Side-chain changes in a minibinder against a DUF7344 protein

The target was a DUF7344 domain-containing protein from Halobacteria.

Target sequence: MTGTESFENPVSELHHALRATRRRTVVSLLTNSEEATIPVRSLAREIAAEEHSIPTAAASGEPYRNVYNALSQTHLPTLSSTGVIIYDPKRQKISAGPNLTVAYIIIEMTRPTVTLLFDQPEQRMGEQIMTD

Starting binder sequence: SEEEERREIEDAFLDNAVEAFKDPDVEKYDKKNEELMEILIKFRIRVEKKKNPNFSEETEEEIKKETREKLKESKKKYKKLVKYLDELENQ

Backbone model:
């Protein structure tokens, strides 16, 4: 009750939920969405498009299927378990959980440090990203 | 390994950010952030020395400056978190 150091520290669980790039992208997409729910297929297309540097409309086939499967089997259940999202596995949709906004802020707080650690030229946009 | 060290440093910064949500305290956040900054600087210098045959005192100072500037960005985002939490309390 006193927030003691039990085996399941809530701080630890949120930390784990936010370690994956795909999960952080889900948080960002949902935070910025005008719709109350997002279909898993829409998430899979956006993420596959980002990973392959293609338009979302072109995200299909194996790249899309790979992301869809990873989302439904691993990432969305993980985010749901920490209250970041609400995942409906029957309808394959997600919506905001009570911890979504805090998760998004934490991601933004740590993004500068992640950039330094992993030498991500993405911040130097229009010139670097095009040629990788 | 270097990759394990990167993840450990990333985890430490992420943990500090999550803790700042749990117990908002600017002084505590800053003190820990400075501690982690020194670790990050040492790591970045070590990695740069290995990969840059032209590593110099100027290279070292650039790393320190860039690291400090980026951590200032993190502190600005922490202030947004504190403000957001304060607004919820005043609803």
């Amino acid at each position: 009750m006193t927030g003691t150091e039990s085996f399941e520290n809530p701080v630890s669980e949120l930390h784990h939920a936010l370690r994956a790039t795909r999960r952080r992208t889900v948080v960002s997409l949902l935070t910025n969405s005008e719709e109350a729910t997002i279909p898993v297929r829409s998430l899979a297309r956006e993420i596959a498009a980002e990973e392959h540097s293609i338009p979302t409309a072109a995200a299909s086939g194996e790249p899309y299927r790979n992301v869809y499967n990873a989302l439904s089997q691993t990432h969305l259940p993980t985010l749901s378990s920490t209250g970041v999202i609400i995942y409906d596995p029957k309808r394959q949709k997600i919506s905001a959980g009570p911890n979504l906004t805090v998760a998004y802020i934490i991601i933004e707080m740590t993004r500068p440090t992640v950039t330094l650690l992993f030498d991500q030229p993405e911040q130097r946009m229009g010139e670097q990203i095009m040629t990788d | 390994s270097e990759e394990e060290e990167r993840r450990e440093i990333e985890d430490a910064f992420l943990d500090n950010a999550v803790e700042a949500f749990k117990d908002p305290d600017v002084e505590k956040y800053d003190k820990k952030n400075e501690e982690l900054m020194e670790i990050l600087i040492k790591f970045r210098i070590r990695v740069e020395k290995k990969k840059n045959p032209n590593f110099s005192e100027e290279t070292e100072e650039e790393i320190k400056k860039e690291t400090r500037e980026k951590l200032k960005e993190s502190k600005k985002k922490y202030k947004k978190l504190v403000k957001y939490l304060d607004e919820l309390e005043n609803q």

All structures and binding effects here were calculated, and only experiments could confirm them.

Round 1. Y78L, in the binder's third helix, left predicted binding essentially unchanged. Tyrosine had rested against the target's Met109, and leucine did the same, suggesting that this nonpolar contact did not require an aromatic ring. The starting sequence remained the working design.

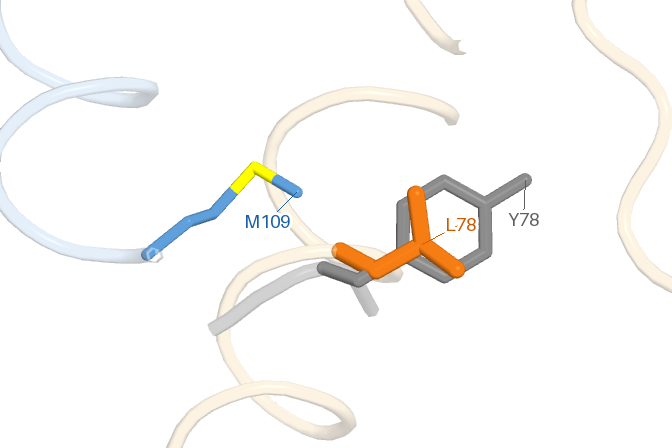
Y78L beside target Met109, with the old side chain in gray, the new one in orange and the target in blue. In every panel, a dashed line is a polar contact in that particular model; the text goes by what most predictions agree on, which may be fewer bonds.

Round 2. D11E, in the first helix, made little difference to the calculation and was not kept. Aspartate had formed a salt bridge with the target's Arg19. The longer glutamate preserved that charge pair and also lay against the arginine, to no evident advantage.

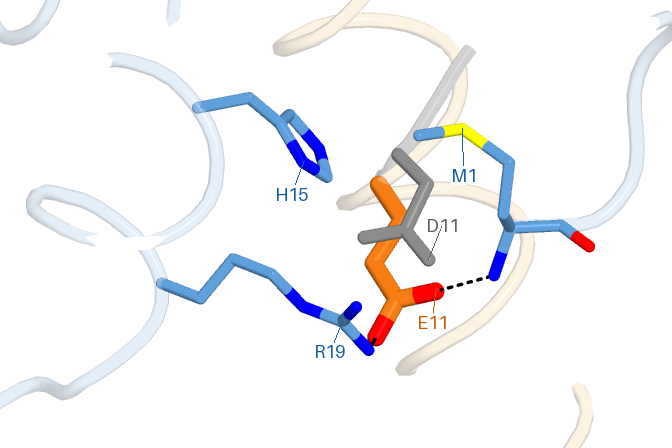
D11E with target Met1, His15 and Arg19.

Round 3. E73R/K77A, in the third helix, was favored by the calculation and entered the working design. Arg73 only grazed the target's Pro112, where glutamate had packed, and binder Lys70 lost touch with that proline. Ala77 stayed against target Glu108 and Met109 but gave up lysine's salt bridge and backbone hydrogen bond to Glu108. Binder Lys80 paired with Glu108 instead, perhaps compensating. Neither mutation could be credited alone.

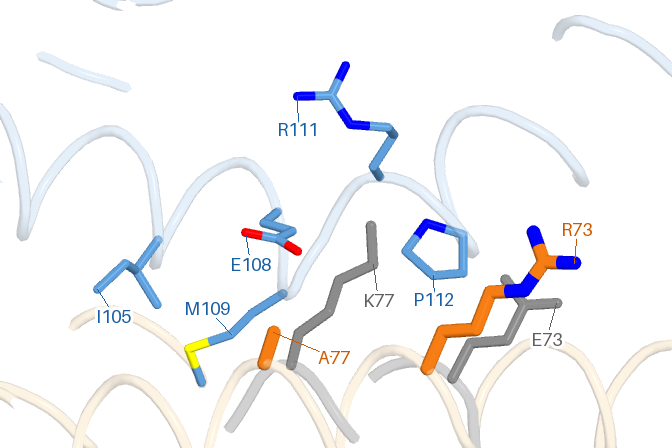
E73R/K77A with target Glu108, Met109 and Pro112.

Round 4. With Y29D/K51M, in the second helix, predicted binding was sharply reduced, and the pair was dropped. Tyr29 had touched the target's Met109, while Lys51 had no consistent partner. The variant could not be placed reliably on the target. Putting a charge beside nonpolar methionine was a plausible cause, though the mutations were not separated.

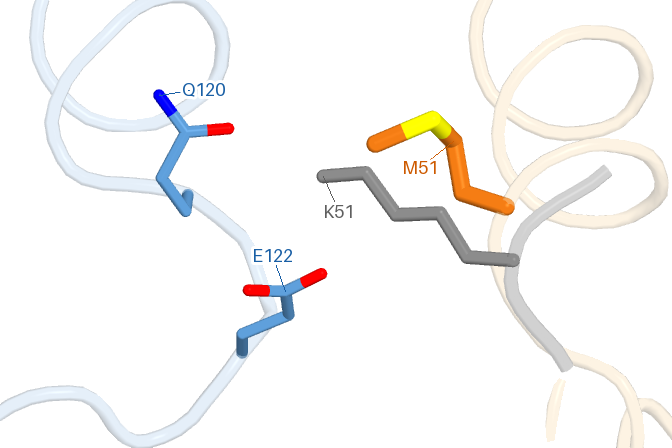
K51M, overlaid on the earlier design's pose, near target Gln120 and Glu122.

Round 5. D15N/K22N/S74W was strongly disfavored by the calculation and discarded. In the first helix, Asn15 lost aspartate's hydrogen bond to target His15, and Asn22 merely brushed target Phe7, whereas lysine had met Val11. In the third, Trp74 leaned on target Pro112 in place of serine's hydrogen bond to the Met109 backbone. The binder shifted and its Lys80 salt bridge broke, possibly from tryptophan's bulk, though any of the three could have contributed.

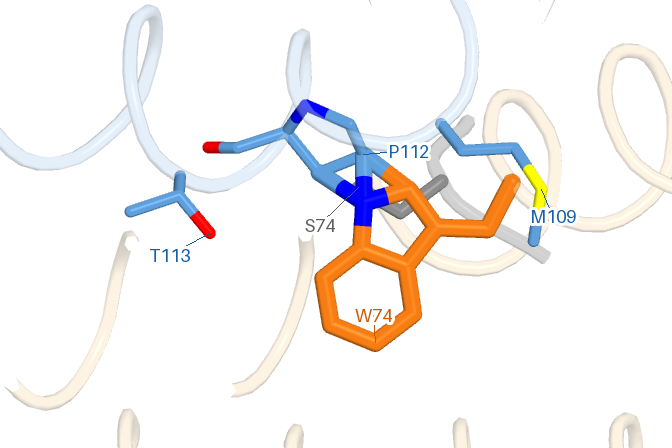
S74W among target Met109, Pro112 and Thr113.

Round 6. A17V, in the first helix, was expected to hurt badly, so alanine stayed. Both residues touched the target's Met109, but with valine, binder Leu14 lost target Leu18 and Arg19, and binder Val18 lost Ile106. The branched side chain probably needed more room than this spot allowed, displacing its neighbors.

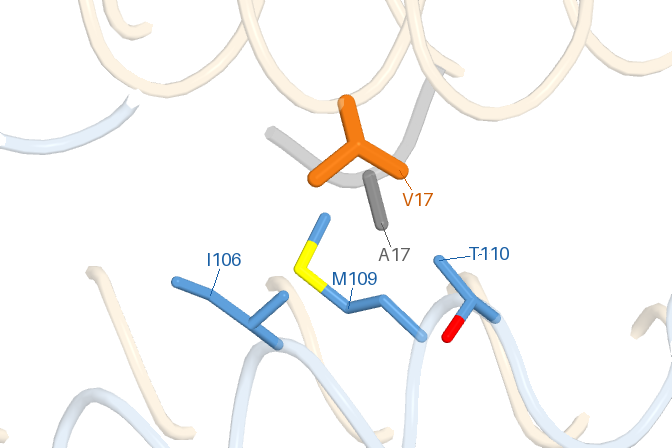
A17V with target Ile106, Met109 and Thr110.

Round 7. The calculation heavily disfavored E66L, in the third helix, and it was set aside. Glutamate had lain against the target's Leu116, so leucine might have seemed a natural partner. Yet no dependable arrangement of the complex emerged, and the contacts did not explain why.

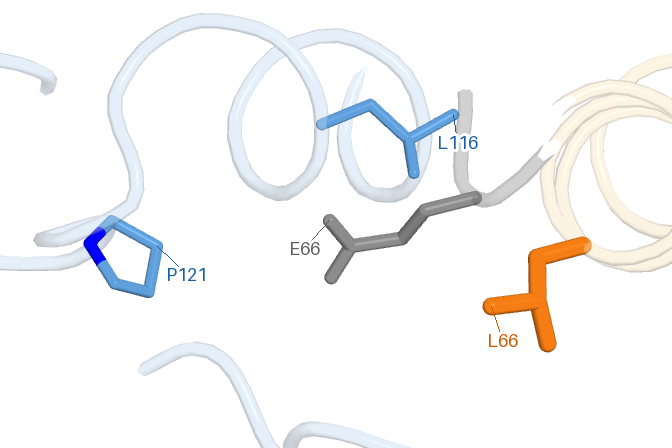
E66L near target Leu116 and Pro121.

Round 8. F21A, in the first helix, improved predicted binding and was carried forward. In the working design, phenylalanine had reached the target's Val11, Leu14, Val102 and Ile106. Alanine retained only Ile106, while binder Leu81 gained Met109. Removing the ring may have let the helices settle more comfortably, even at the cost of local contact.

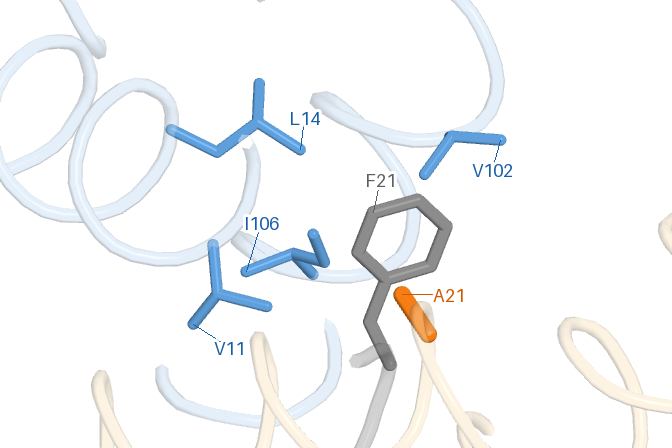
F21A facing target Val11, Leu14, Val102 and Ile106.

Round 9. I9W, in the first helix, greatly reduced predicted binding and was rejected. Isoleucine had sat against the target's Leu117, whereas the tryptophan variant had no trustworthy placement. The large indole ring may not have fitted a site suited to a compact aliphatic group.

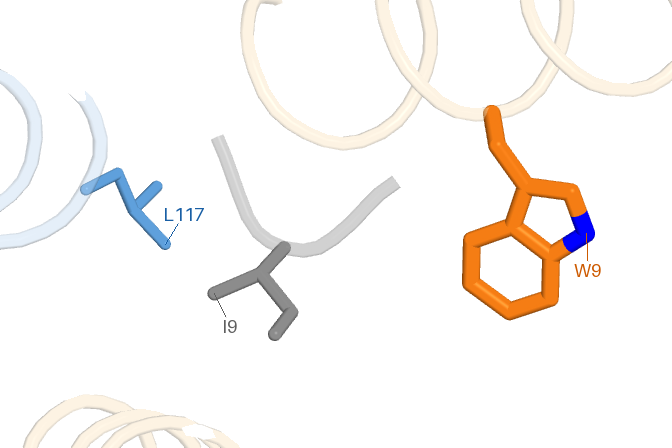
I9W, overlaid on the earlier design's pose, beside target Leu117.

Round 10. E10F/D11N/T67V was expected to help, and all three mutations joined the working design. In the first helix, Phe10 packed against target Arg24 and Val114, giving up glutamate's salt bridge to Arg24 and its contact with Phe118. Asn11 likewise traded a salt bridge for packing on target Arg19. In the third helix, Val67 kept threonine's contact with target Leu116, which gained packing from binder Leu40 and a backbone hydrogen bond from Arg44. Better packing may have outweighed the lost charge pairs, but this round isolated no single cause.

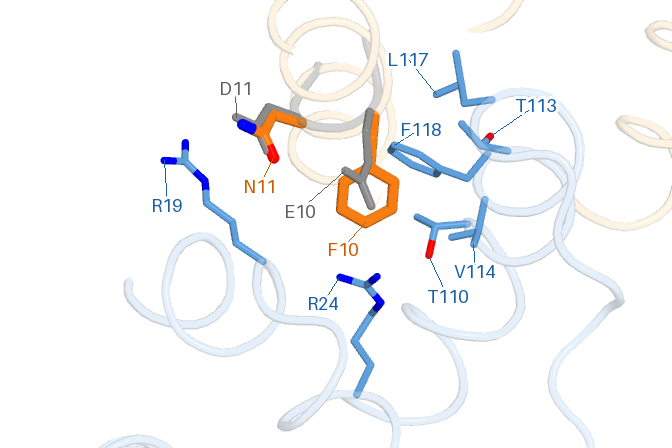
E10F/D11N with target Arg19, Arg24, Val114 and Phe118.

Round 11. After R6M, early in the first helix, predicted binding was about the same, and arginine was retained. Methionine still lay against the target's Leu117 and Phe118 but lacked arginine's hydrogen bond to the Leu117 backbone. That bond appeared dispensable when a long side chain supplied the packing.

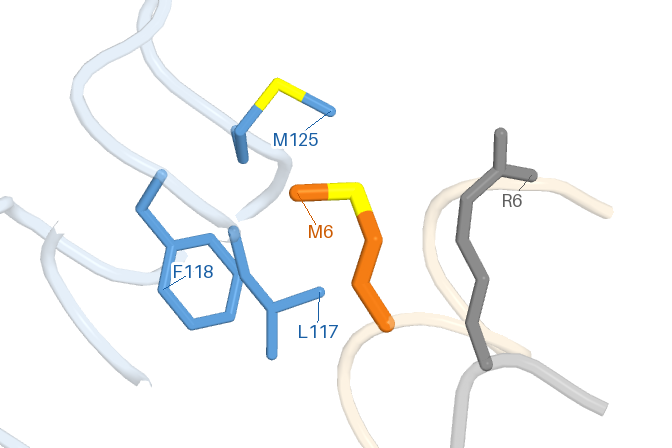
R6M near target Leu117, Phe118 and Met125.

Round 12. L14M/L81Y was strongly disfavored by the calculation and went no further. In the first helix, Met14 held on to target His15, Leu18 and Thr110 but lost Arg19. In the third, Tyr81 kept target Ile105 but lost Met109. Nearby, binder Lys80 parted from Glu108, and Tyr84 from Val102 and Ile105. The new ring may have crowded these neighbors, although methionine could have shared the blame.

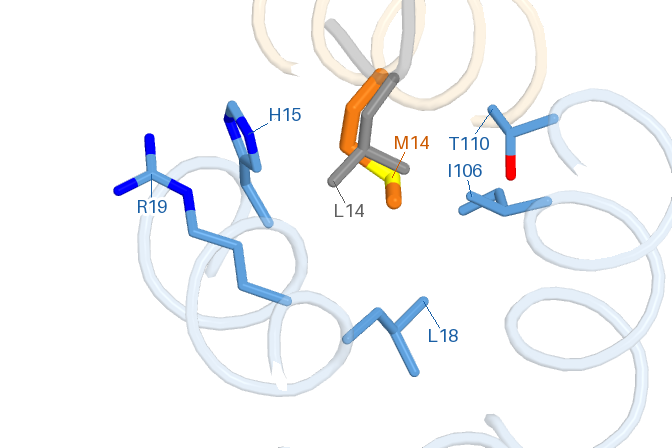
L14M among target His15, Leu18, Arg19 and Thr110.

Round 13. Predicted binding fell steeply with A17M, and alanine again stayed. Methionine reached target Thr110 as well as Met109, but binder Leu14 lost Thr110, Tyr29 lost Met109, and Ser74 lost its hydrogen bond to the Met109 backbone. Together with the valine result, this suggested that extra bulk here, branched or flexible, disrupted the surrounding interface.

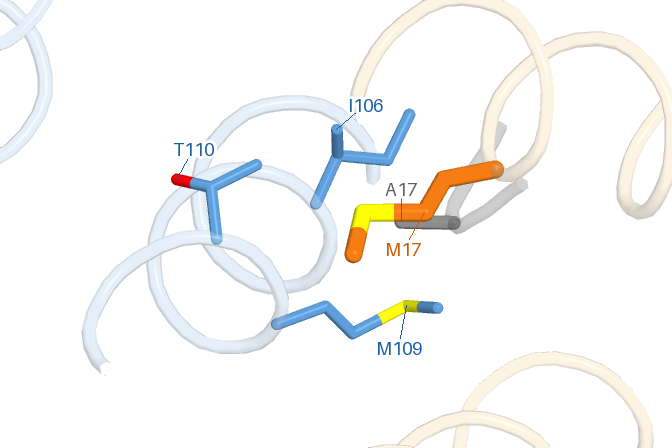
A17M with target Ile106, Met109 and Thr110.

Round 14. F10I was expected to hurt and was not adopted. Isoleucine kept target Val114 and added Leu117 and Phe118, but abandoned Arg24, while binder Leu14 lost His15. Phenylalanine's broad, flat ring probably suited the arginine better than a branched aliphatic chain did, so being hydrophobic seemed insufficient.

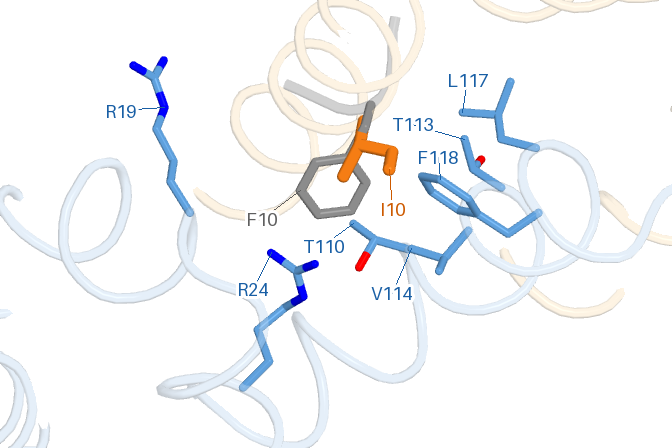
F10I with target Arg24, Val114, Leu117 and Phe118.

Round 15. N11E/D15E, in the first helix, was roughly neutral in the calculation, and the working design stood. Glu11 restored a salt bridge to target Arg19 and engaged His15, including through a backbone hydrogen bond. Glu15, like aspartate, only skimmed His15. Such polar contacts may have gained little over interactions with water.

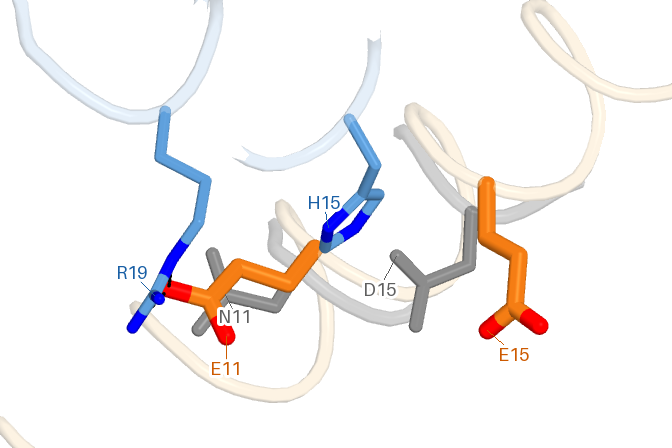
N11E/D15E beside target His15 and Arg19.

Round 16. L14Q/R44P reduced predicted binding and was dropped. Gln14 hydrogen-bonded to target Arg19 and the Leu18 backbone but lost leucine's packing on His15. In the second helix, Pro44 lost arginine's packing and hydrogen bond to target Leu116, from which binder Glu66 and Leu71 also withdrew. Burying a polar amide or straining a helix with proline could each have accounted for the decline.

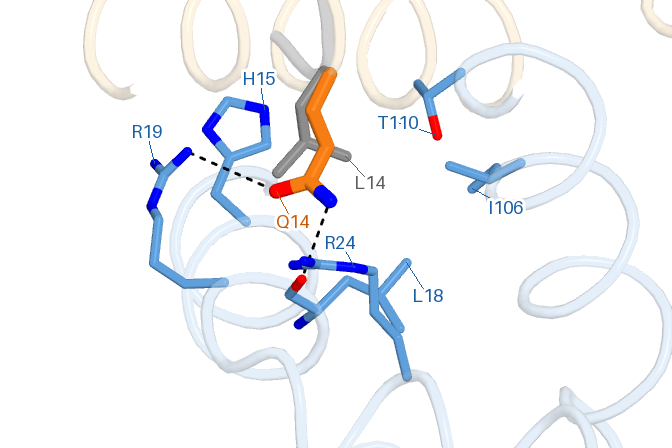
L14Q among target His15, Leu18, Arg19 and Thr110.

Round 17. V18H/R44G/Y78F, spanning all three helices, was expected to hurt severely and was discarded. His18 made hydrogen bonds to target His15 and the Val11 backbone but lost valine's contact with Ile106. Gly44 no longer held target Leu116, while Phe78 still met Met109. Lost nonpolar packing and glycine's flexibility were possible causes, though no mutation was tested alone.

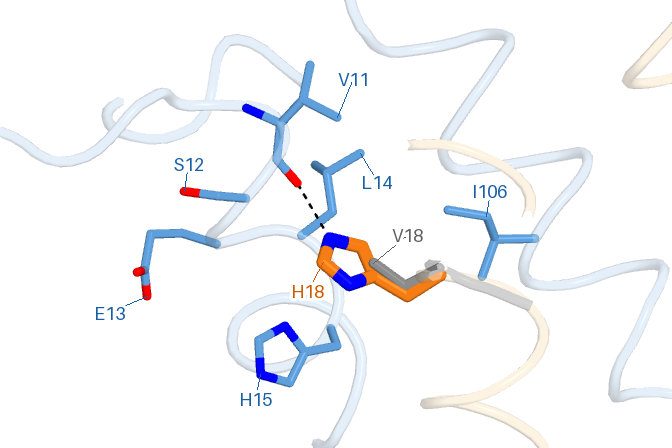
V18H with target Val11, Ser12, Leu14, His15 and Ile106.

Round 18. N11D/V67T/V82K left predicted binding much as it was and was not kept. Asp11 regained the salt bridge to target Arg19, Thr67 still touched Leu116, and third-helix position 82 had no lasting target contact with either side chain. Binder Arg44's hydrogen bond and Leu71's contact with Leu116 disappeared without evident cost. Since this reversed two mutations from round 10, E10F was the likeliest source of that gain.

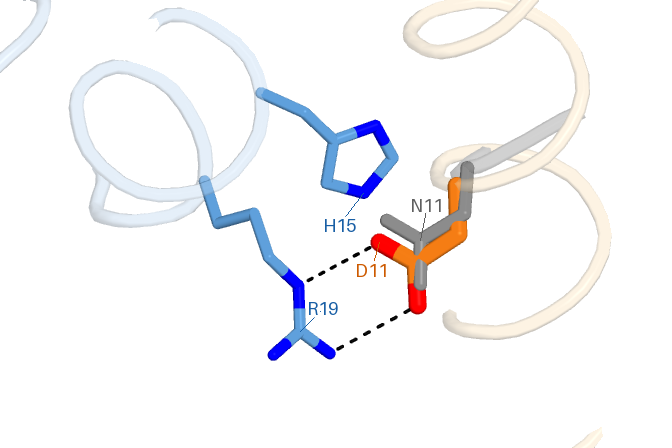
N11D beside target His15 and Arg19.

The best design overall was the working design from round 10, carrying E10F/D11N/F21A/T67V/E73R/K77A. Its predicted binding was greatly improved over the start, and its interface was modelled with confidence.

Final binder sequence: SEEEERREIFNAFLDNAVEAAKDPDVEKYDKKNEELMEILIKFRIRVEKKKNPNFSEETEEEIKKEVREKLKRSKKAYKKLVKYLDELENQ

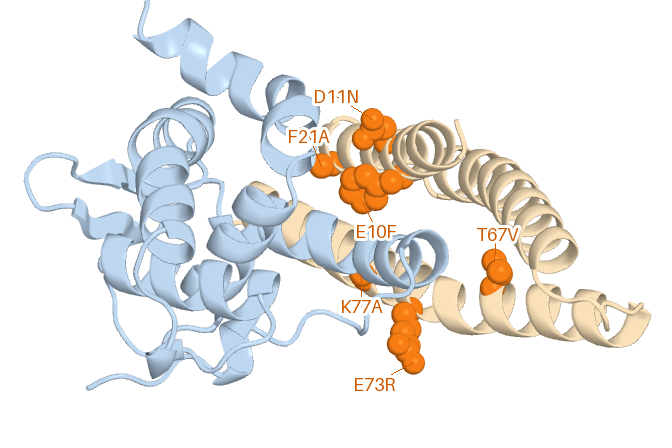
The final complex, with the target in pale blue, the binder in pale orange and side chains differing from the start as orange spheres.

Against this target, the predictions favored close, largely nonpolar packing along the helical stretch from Thr101 to Phe118. Binder Ala17, Tyr29, Ser74, Ala77, Tyr78 and Leu81 surrounded target Met109, while binder Ile9, Leu40, Phe43, Arg44, Glu66 and Val67 covered Leu116 and Leu117. The binder's Phe10, Leu14 and Val18 linked that stretch to the target's region from Leu14 to Arg24.

On the binder, the predictions favored an aromatic ring at position 10, alanine at 17 and 21, isoleucine at 9 and glutamate at 66. Evidence for keeping Leu14, Val18, Tyr29, Arg44, Ser74 and Leu81, and for adopting Arg73 with Ala77, came only from combined mutations. Positions 6, 11, 67 and 78 tolerated alternatives. The calculations argued against added bulk at 9 or 17 and, less directly, against helix breakers at 44 or trading nonpolar packing for hydrogen bonds at 14 and 18.